Nanobody design against BgtE-5845

An arginine in a loop of the target was the most distinctive residue of the site, with the starting nanobody's framework and all three CDRs gathered around it. The target was BgtE-5845, from the powdery mildew fungus Blumeria graminis. Every complex described here was modelled, and every binding outcome was predicted from those models rather than measured.

Target sequence: MRPFQLLSAIAVFNSLKIVAGESYWDCKGIPILFRTVHAAVELAFTSQPGSISGYPSICRTTPLRTGPDERRQFPLTDTGARWQGGGITYYVEATRDKRHCEVFGTAGGVYKCTLVLRD

Starting nanobody: QVQLVESGGGLVQPGGSLRLSCAASRSVSSFYNLGWYRQAPGKERESVASHIIDGSKYYADSVKGRFTISRDNAKNTVYLQMNSLKPEDTAVYYCTTSLGGGSEESWGQGTQVTVSS

Modelled complex:
Amino acid sequence: MRPFQLLSAIAVFNSLKIVAGESYWDCKGIPILFRTVHAAVELAFTSQPGSISGYPSICRTTPLRTGPDERRQFPLTDTGARWQGGGITYYVEATRDKRHCEVFGTAGGVYKCTLVLRD
Amino acid sequence: QVQLVESGGGLVQPGGSLRLSCAASRSVSSFYNLGWYRQAPGKERESVASHIIDGSKYYADSVKGRFTISRDNAKNTVYLQMNSLKPEDTAVYYCTTSLGGGSEESWGQGTQVTVSS
Repeated sequence: MRPFQLLSAIAVFNSLKIVAGESYWDCKGIPILFRTVHAAVELAFTSQPGSISGYPSICRTTPLRTGPDERRQFPLTDTGARWQGGGITYYVEATRDKRHCEVFGTAGGVYKCTLVLRD
Repeated sequence: QVQLVESGGGLVQPGGSLRLSCAASRSVSSFYNLGWYRQAPGKERESVASHIIDGSKYYADSVKGRFTISRDNAKNTVYLQMNSLKPEDTAVYYCTTSLGGGSEESWGQGTQVTVSS
């Protein structure tokens, strides 16, 4: 029998979502679910820049393999609720086609979260 | 070290159709984003269509209603069906993948599509 392992209430909750087939970004042990990130990207490209407490923000375009595609940022929560202002602990940076879609955490300085795909 | 091989390009008259294929060296179900870019001479690359792993799709405004992206997991292949082709669709078409981290992008060698009257 494989031992049942619990990390935290958030980890247990998100493990159930993973068993239900949802991928996530791992942010130093805190999972940010696929649906949370993609909803934020949708807001980033359907909202006027700056209209939600200064977001979405438009990133400076750098030479990308994807060409001149505009990138936007939008903050994320670790609960799945829509961010509407206040502190920024996580955020997504993405293109409209999501070919570039990266999630970052801010605790202890900006760091990149790791995408974990469902098997 | 993902290898992508495009095929199906060629010369076609305006109004015609082509189907591009992209064979991948690993399972297409392991990529966050699979898609197609194109580049015409003297222009920047532009995103044409993407198939995100959650099943959602993206199309550039210039191709909506004419192009359809799809995949066949059993054949490890991504397709771009191009209908009602126009001279402005003339370009080298590249199959691309993304693992969601930017540095994991892979590109094929490209296949030429020429639409001429």

Numbering runs sequentially along each chain, without an antibody scheme, and substitutions always refer to the binder. That arginine, the target's Arg99, began in contact with the binder's Asn33, Tyr37, Ser50, Thr96 and Ser98. Nearby, the binder's Tyr32 lay on a largely hydrophobic patch of the target, while CDR3 ran alongside a target strand. Each mutant was built from, and compared with, the best design up to that point, called the working design.

1. G102P and E105D changed CDR3, where Gly102 had only grazed the target's Arg65 and Glu102, and Glu105 its Arg65, Thr66 and Arg99. Predicted affinity increased, and both substitutions entered the working design. Pro102 packed against the target's Arg71 and His100, while Asp105 formed a salt bridge with Arg99 and a hydrogen bond to His100. The binder's Gly100 also gained a backbone hydrogen bond with the target's Cys101. A stiffer loop and a better-placed carboxylate may both have contributed.

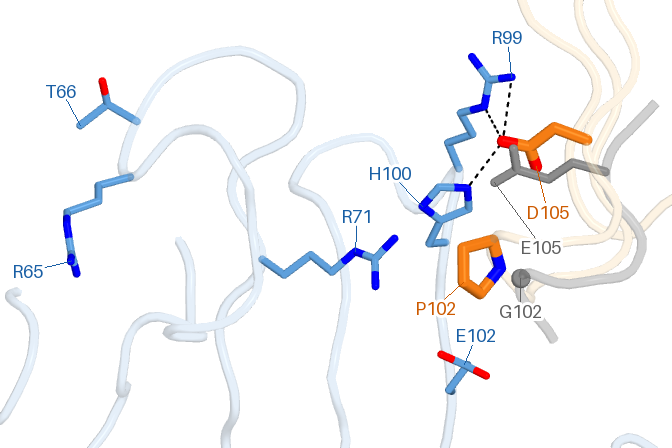
E105D and G102P near the target's Arg71, Arg99 and His100, with old side chains in gray, new ones in orange and target residues in blue. Here and below, any dashes link polar atoms that lie close in one sampled model; the text goes by what most predictions agree on, which may be fewer bonds.

2. Y32L replaced the CDR1 tyrosine, which lay against the target's Trp25, Phe34, His38, Lys98, Cys101 and Leu115 and hydrogen-bonded to His38. The modelled interaction got much weaker. Leucine reached only the target's Leu115 and Leu117, and the binder's Pro102 lost its packing as well. This suggested that leucine fitted the patch poorly and disturbed contacts beyond it. Tyrosine stayed.

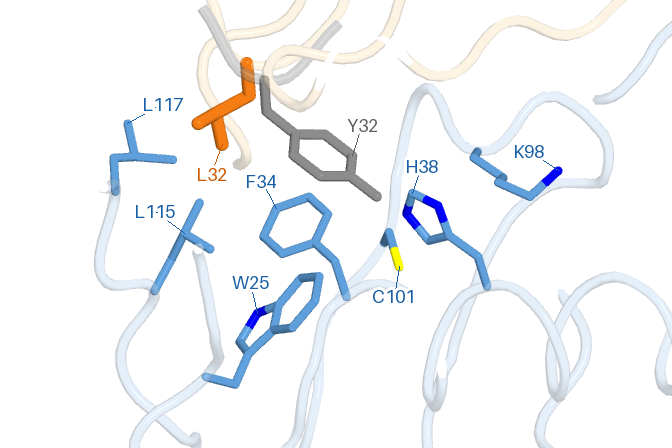
Y32L among the target's Trp25, Phe34, His38, Leu115 and Leu117.

3. Y32P removed the same tyrosine, and G100L replaced the glycine whose backbone paired with the target's Cys101. The combination was expected to hurt badly and was dropped. No reliable binding arrangement emerged, so there were no new contacts to interpret. Proline could have distorted CDR1, or leucine could have crowded the backbone pairing.

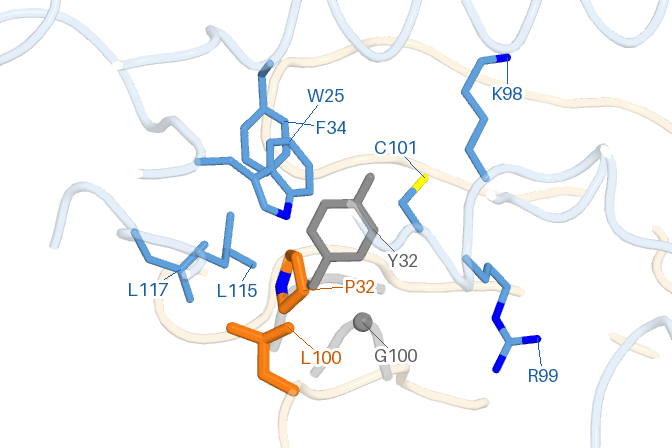
Y32P and G100L, shown with the target's Trp25, Phe34, Arg99 and Cys101.

4. G101S and P102G altered neighbouring CDR3 positions. Gly101 had lightly brushed the target's His100 and Glu102, and Pro102 had rested on Arg71 and His100. Predicted affinity decreased sharply, and the mutant was set aside. Ser101 hydrogen-bonded to the target's Lys112 and Gly102 to His100, but both the proline's packing and that of the binder's Asp105 on His100 disappeared. The new bonds apparently did not compensate.

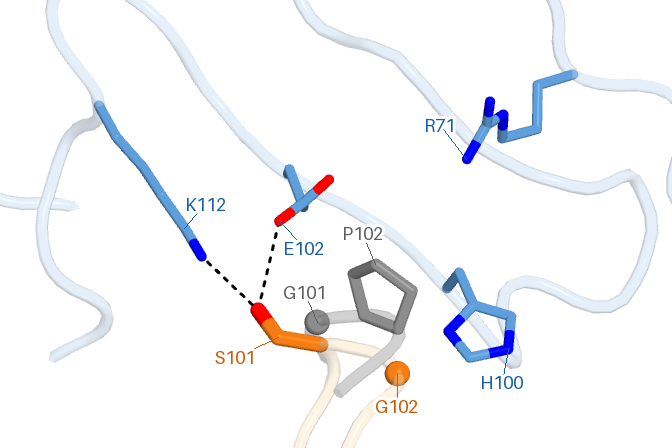
P102G and G101S beside the target's Arg71, His100, Glu102 and Lys112.

5. G101S was made alone, again replacing the glycine that skimmed the target's His100 and Glu102. The modelled interaction got stronger, and serine joined the working design. It hydrogen-bonded to the target's Lys112, and a small polar side chain seemed to suit this charged surface. The comparison also traced the loss in mutant 4 to P102G, probably through reduced packing or a looser loop.

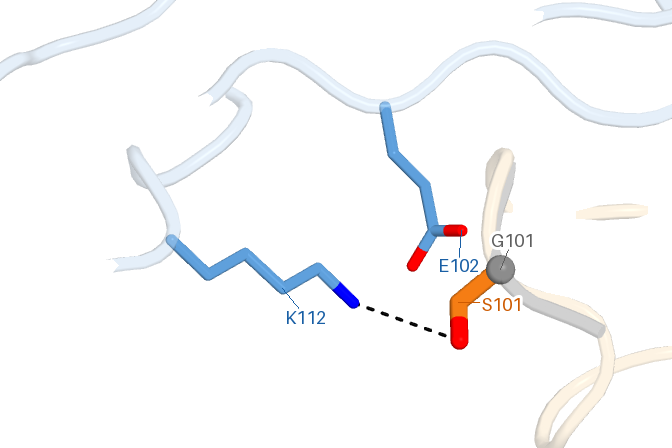
G101S with the target's Glu102 and Lys112.

6. S30D changed a CDR1 serine that hardly met the target's Leu117, and S101Y replaced the serine bonded to Lys112. Together they were expected to hurt considerably, and neither was kept. Asp30 sat close to the target's Asp119, a likely source of repulsion. Tyr101 packed on the target's Glu102 and Lys112 without the hydrogen bond. Either the charge or the bulk could have been responsible.

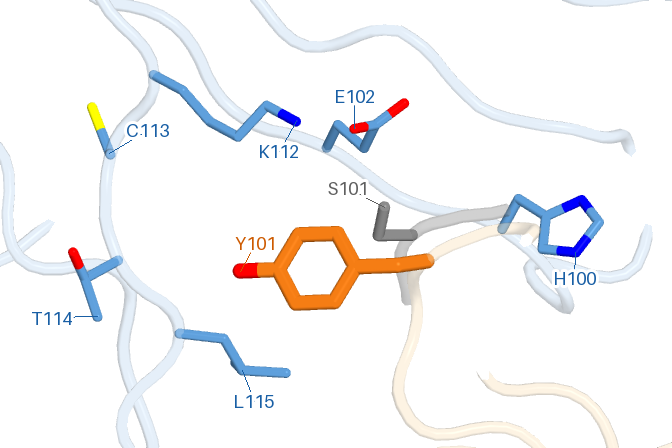
S101Y near the target's His100, Glu102 and Lys112.

7. Y32S took the ring off the target's Trp25 and Phe34 patch, while S50N changed a CDR2 serine in marginal contact with Asp97. Predicted affinity was about unchanged, so the working design stood. Ser32 scarcely reached the target's Leu115 and Leu117, but Asn50 bonded to the backbone of Asp97. The binder's Asn33 shifted its bonding to the Arg99 backbone, and Ile52 met the target's His38. These adjustments may have offset the missing ring, although the contacts did not fully explain why serine was tolerated when leucine was not.

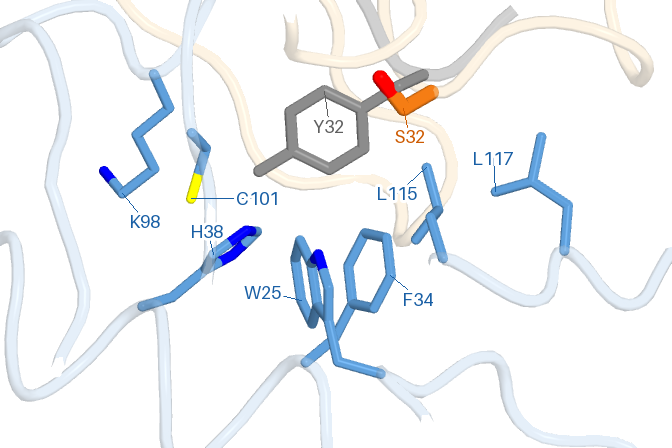
Y32S with the target's Trp25, Phe34, His38, Leu115 and Leu117.

8. K57T replaced a CDR2 lysine that had no lasting contact with the target. The modelled interaction stayed much the same, and lysine was retained. Threonine made no consistent contact either, which suggested that the position lay outside the interface.

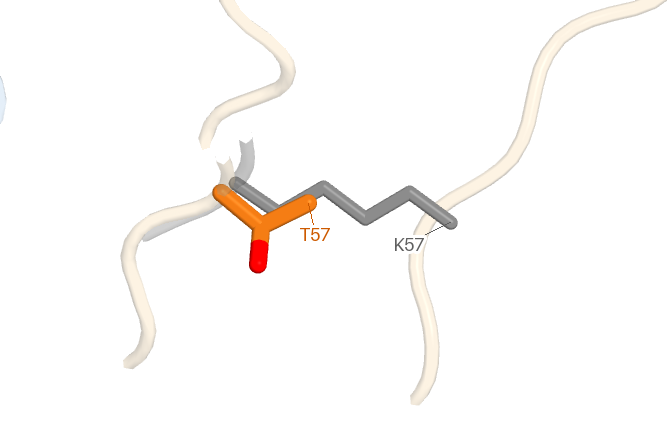
K57T, with no target residue near enough to be drawn.

9. Y32F removed the tyrosine hydroxyl from a side chain bonded to the target's His38, and P102I replaced the proline resting on His100. The pair was expected to make little difference and was not adopted. Phe32 preserved the ring's packing except on His38, which bonded to the binder's Ser56 instead. Ile102 packed on the target's Pro63, Arg71 and His100, while the binder's Ser101 lost its bond to Lys112. Both replacements plausibly supplied enough of the original nonpolar surface.

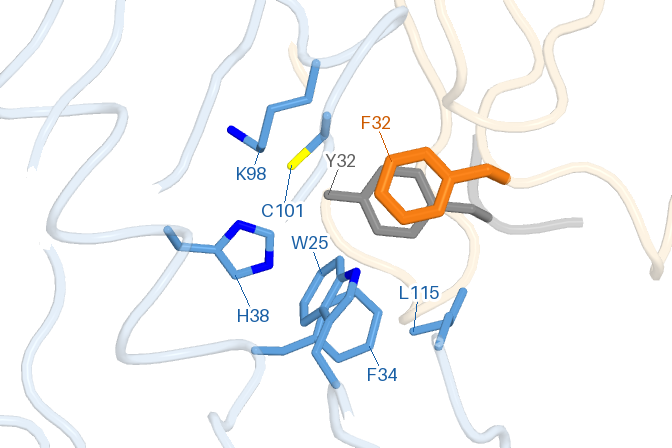
Y32F against the target's Trp25, Phe34, His38 and Leu115.

10. I52H changed a CDR2 isoleucine packed on the target's Lys98, and S101Y again replaced the serine bonded to Lys112. Predicted affinity decreased steeply, and the mutant was discarded. His52 added contacts with the target's His38 and Asp97, but the binder's Asn33 lost its bonds to the Asp97 and Lys98 backbone. Tyr101 packed as it had in mutant 6. Its presence in both losses cast suspicion on bulk there, though it was never tested alone.

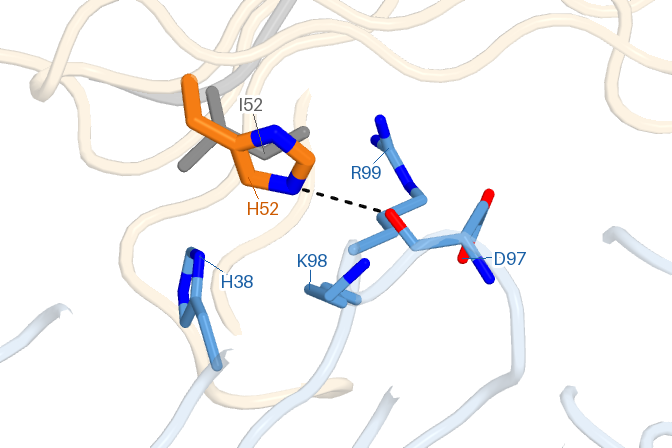
I52H beside the target's His38, Asp97, Lys98 and Arg99.

11. T96W and D105S changed two partners of the target's Arg99: Thr96 had hydrogen-bonded to it, and Asp105 had supplied the salt bridge while also bonding to His100. The modelled interaction got far weaker, so both originals remained. Trp96 packed on the arginine without a hydrogen bond, and Ser105 made only glancing contact. Lost polar pairing was a likely cause, perhaps compounded by the tryptophan's size.

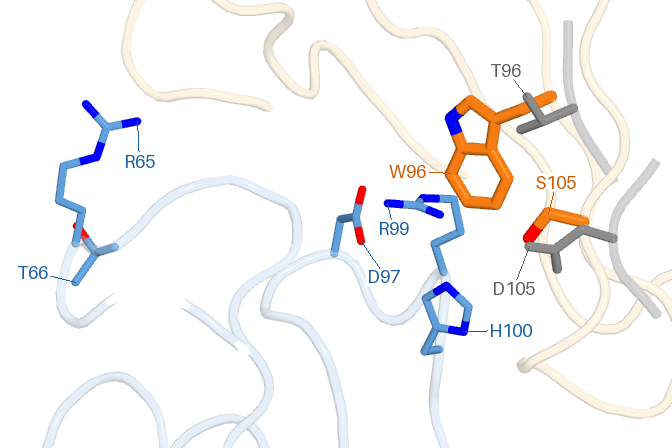
D105S and T96W around the target's Asp97, Arg99 and His100.

12. I53V shortened a CDR2 side chain lying on the target's Phe34. Predicted affinity held roughly level, and isoleucine was kept. Valine packed on the same ring, so the extra carbon seemed to matter little.

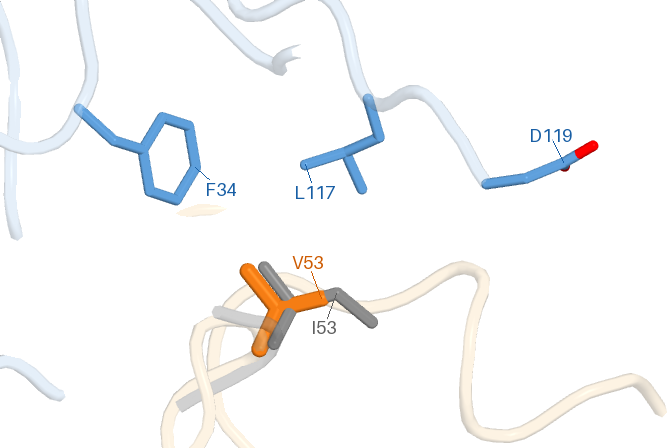
I53V near the target's Phe34 and Leu117.

13. I52V trimmed the isoleucine on the target's Lys98, and E104S replaced a CDR3 glutamate with no persistent target contact. The pair was expected to help, and both were carried into the working design. Val52 still packed on Lys98, and Ser104 remained clear of the target. The binder's Ser50 gained a bond to the Asp97 backbone, while Ser101 traded its Lys112 bond for packing on the target's Glu102. The contacts did not clearly explain the gain or assign it to either substitution, but the Lys112 bond appeared dispensable.

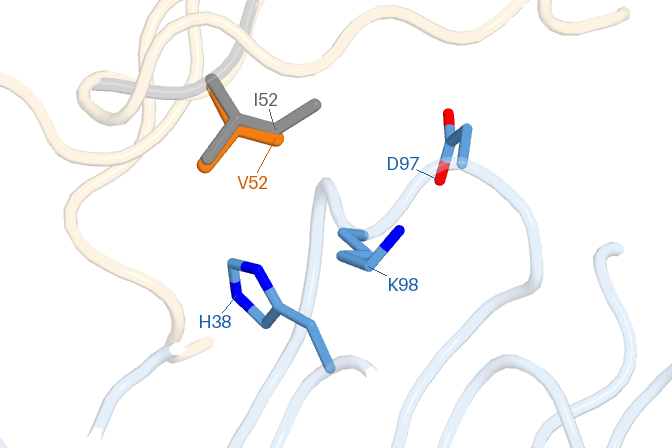
I52V with the target's His38, Asp97 and Lys98.

14. N33F and S98F replaced two small polar residues. Asn33 had bonded to the target's backbone at Asp97 and Lys98, and Ser98 to its backbone at Arg99, with both also packing on that arginine. Predicted affinity decreased greatly, and the working design was left as it was. Phe33 lay along those same target residues, while Phe98 made little contact with Arg99. Phenylalanine side chains cannot replace such hydrogen bonds, which probably left the target's backbone poorly satisfied.

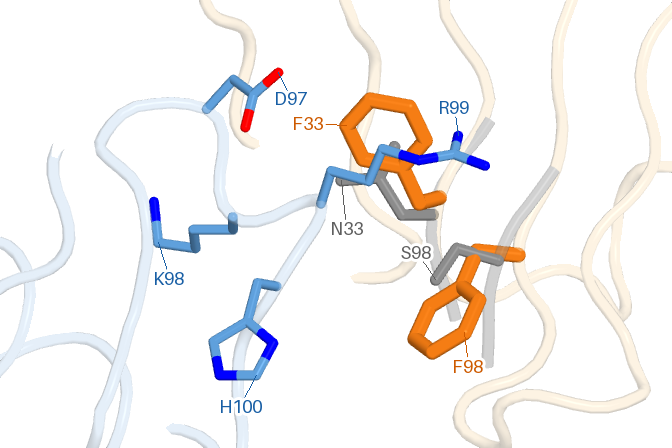
N33F and S98F along the target's Asp97, Lys98, Arg99 and His100.

15. Y32I removed the ring from the hydrophobic patch, and D105G removed the carboxylate paired with the target's Arg99 and His100. The modelled interaction got very much weaker, and neither substitution was retained. The models gave no dependable placement of the binder. Giving up two separate anchors at once may have been the cause, but their shares could not be separated.

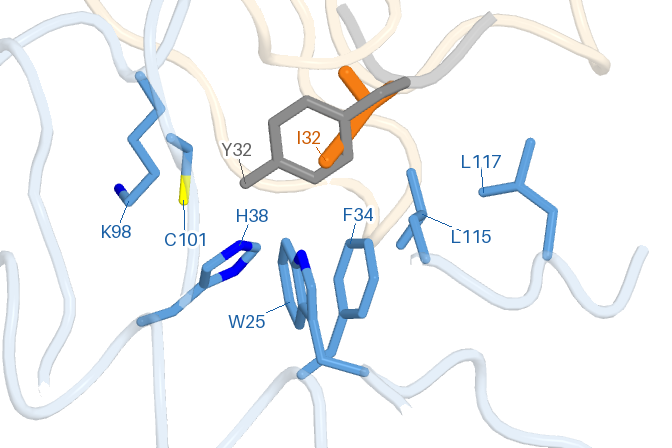
Y32I, shown with the target's Trp25, Phe34, His38 and Leu115.

16. S30R and L99K put positive charges where the binder's Ser30 had grazed the target's Leu117, and its Leu99 had grazed Leu115 and Leu117. The pair was expected neither to help nor to hurt appreciably, and was not taken forward. Arg30 packed on Leu117 and formed a salt bridge with the target's Asp119, while Lys99 only brushed Leu115. A salt bridge at the rim may have gained little over contact with water.

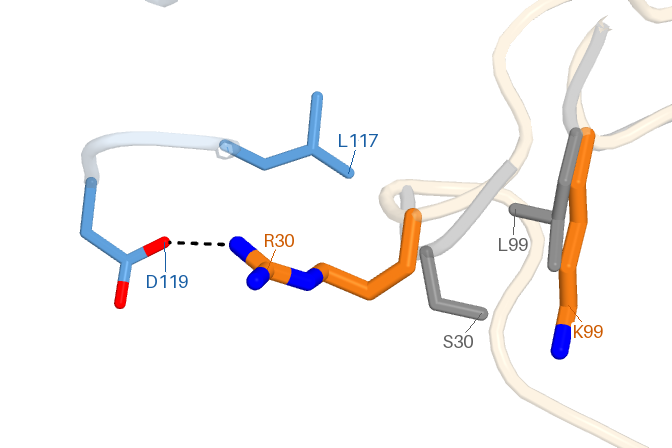
S30R and L99K near the target's Leu117 and Asp119.

17. K57T and L99K combined changes at the non-contacting lysine and at the leucine skimming the target's Leu115 and Leu117. Predicted affinity was essentially the same, and the working design did not change. Thr57 stayed away from the target, and Lys99 again met Leu115 only lightly. Both positions seemed peripheral.

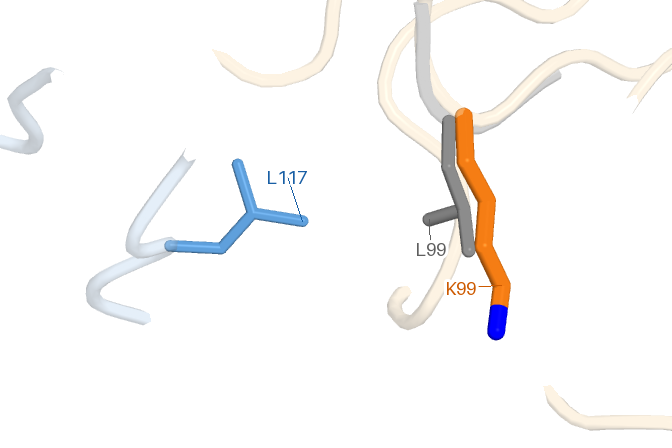
L99K beside the target's Leu117.

The best design was mutant 13, carrying I52V, G101S, G102P, E104S and E105D. Its predicted binding was much stronger than that of the starting nanobody, and its interface was modelled with confidence.

Final nanobody: QVQLVESGGGLVQPGGSLRLSCAASRSVSSFYNLGWYRQAPGKERESVASHVIDGSKYYADSVKGRFTISRDNAKNTVYLQMNSLKPEDTAVYYCTTSLGSPSSDSWGQGTQVTVSS

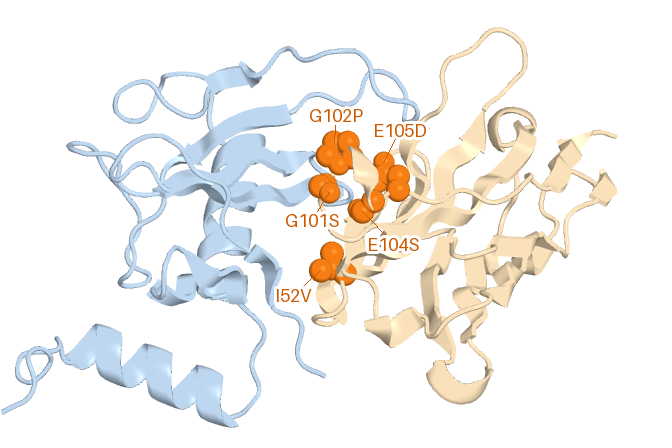
The whole final complex, with the target in pale blue, the binder in pale orange and side chains that differ from the start as orange spheres.

The predictions favored a polar grip on the target's loop from Asp97 to Arg99: small hydrogen-bonding side chains at binder positions 33, 96 and 98, and an aspartate at 105 to engage Arg99 and His100. Framework residues Tyr37, Ser47 and Trp107 completed that surface but were never varied. Along the target's strand, the favored CDR3 kept Gly100 paired with Cys101, a small polar serine at 101, and a side chain at 102 that packed on His100, with proline retained and isoleucine tolerated alongside Y32F.

On the hydrophobic patch, an aromatic ring at binder position 32 was the best-supported choice, although serine was tolerated together with S50N. Valine or isoleucine suited positions 52 and 53, against the target's Lys98 and Phe34, while 57 and 99 left room for variation. The clearest things to avoid were leucine at 32 and glycine at 102. On the evidence of paired substitutions only, the predictions also disfavored proline or isoleucine at 32, leucine at 100, histidine at 52, aromatic bulk at 33, 96, 98 or 101, an acid at 30 near the target's Asp119, and loss of the carboxylate at 105.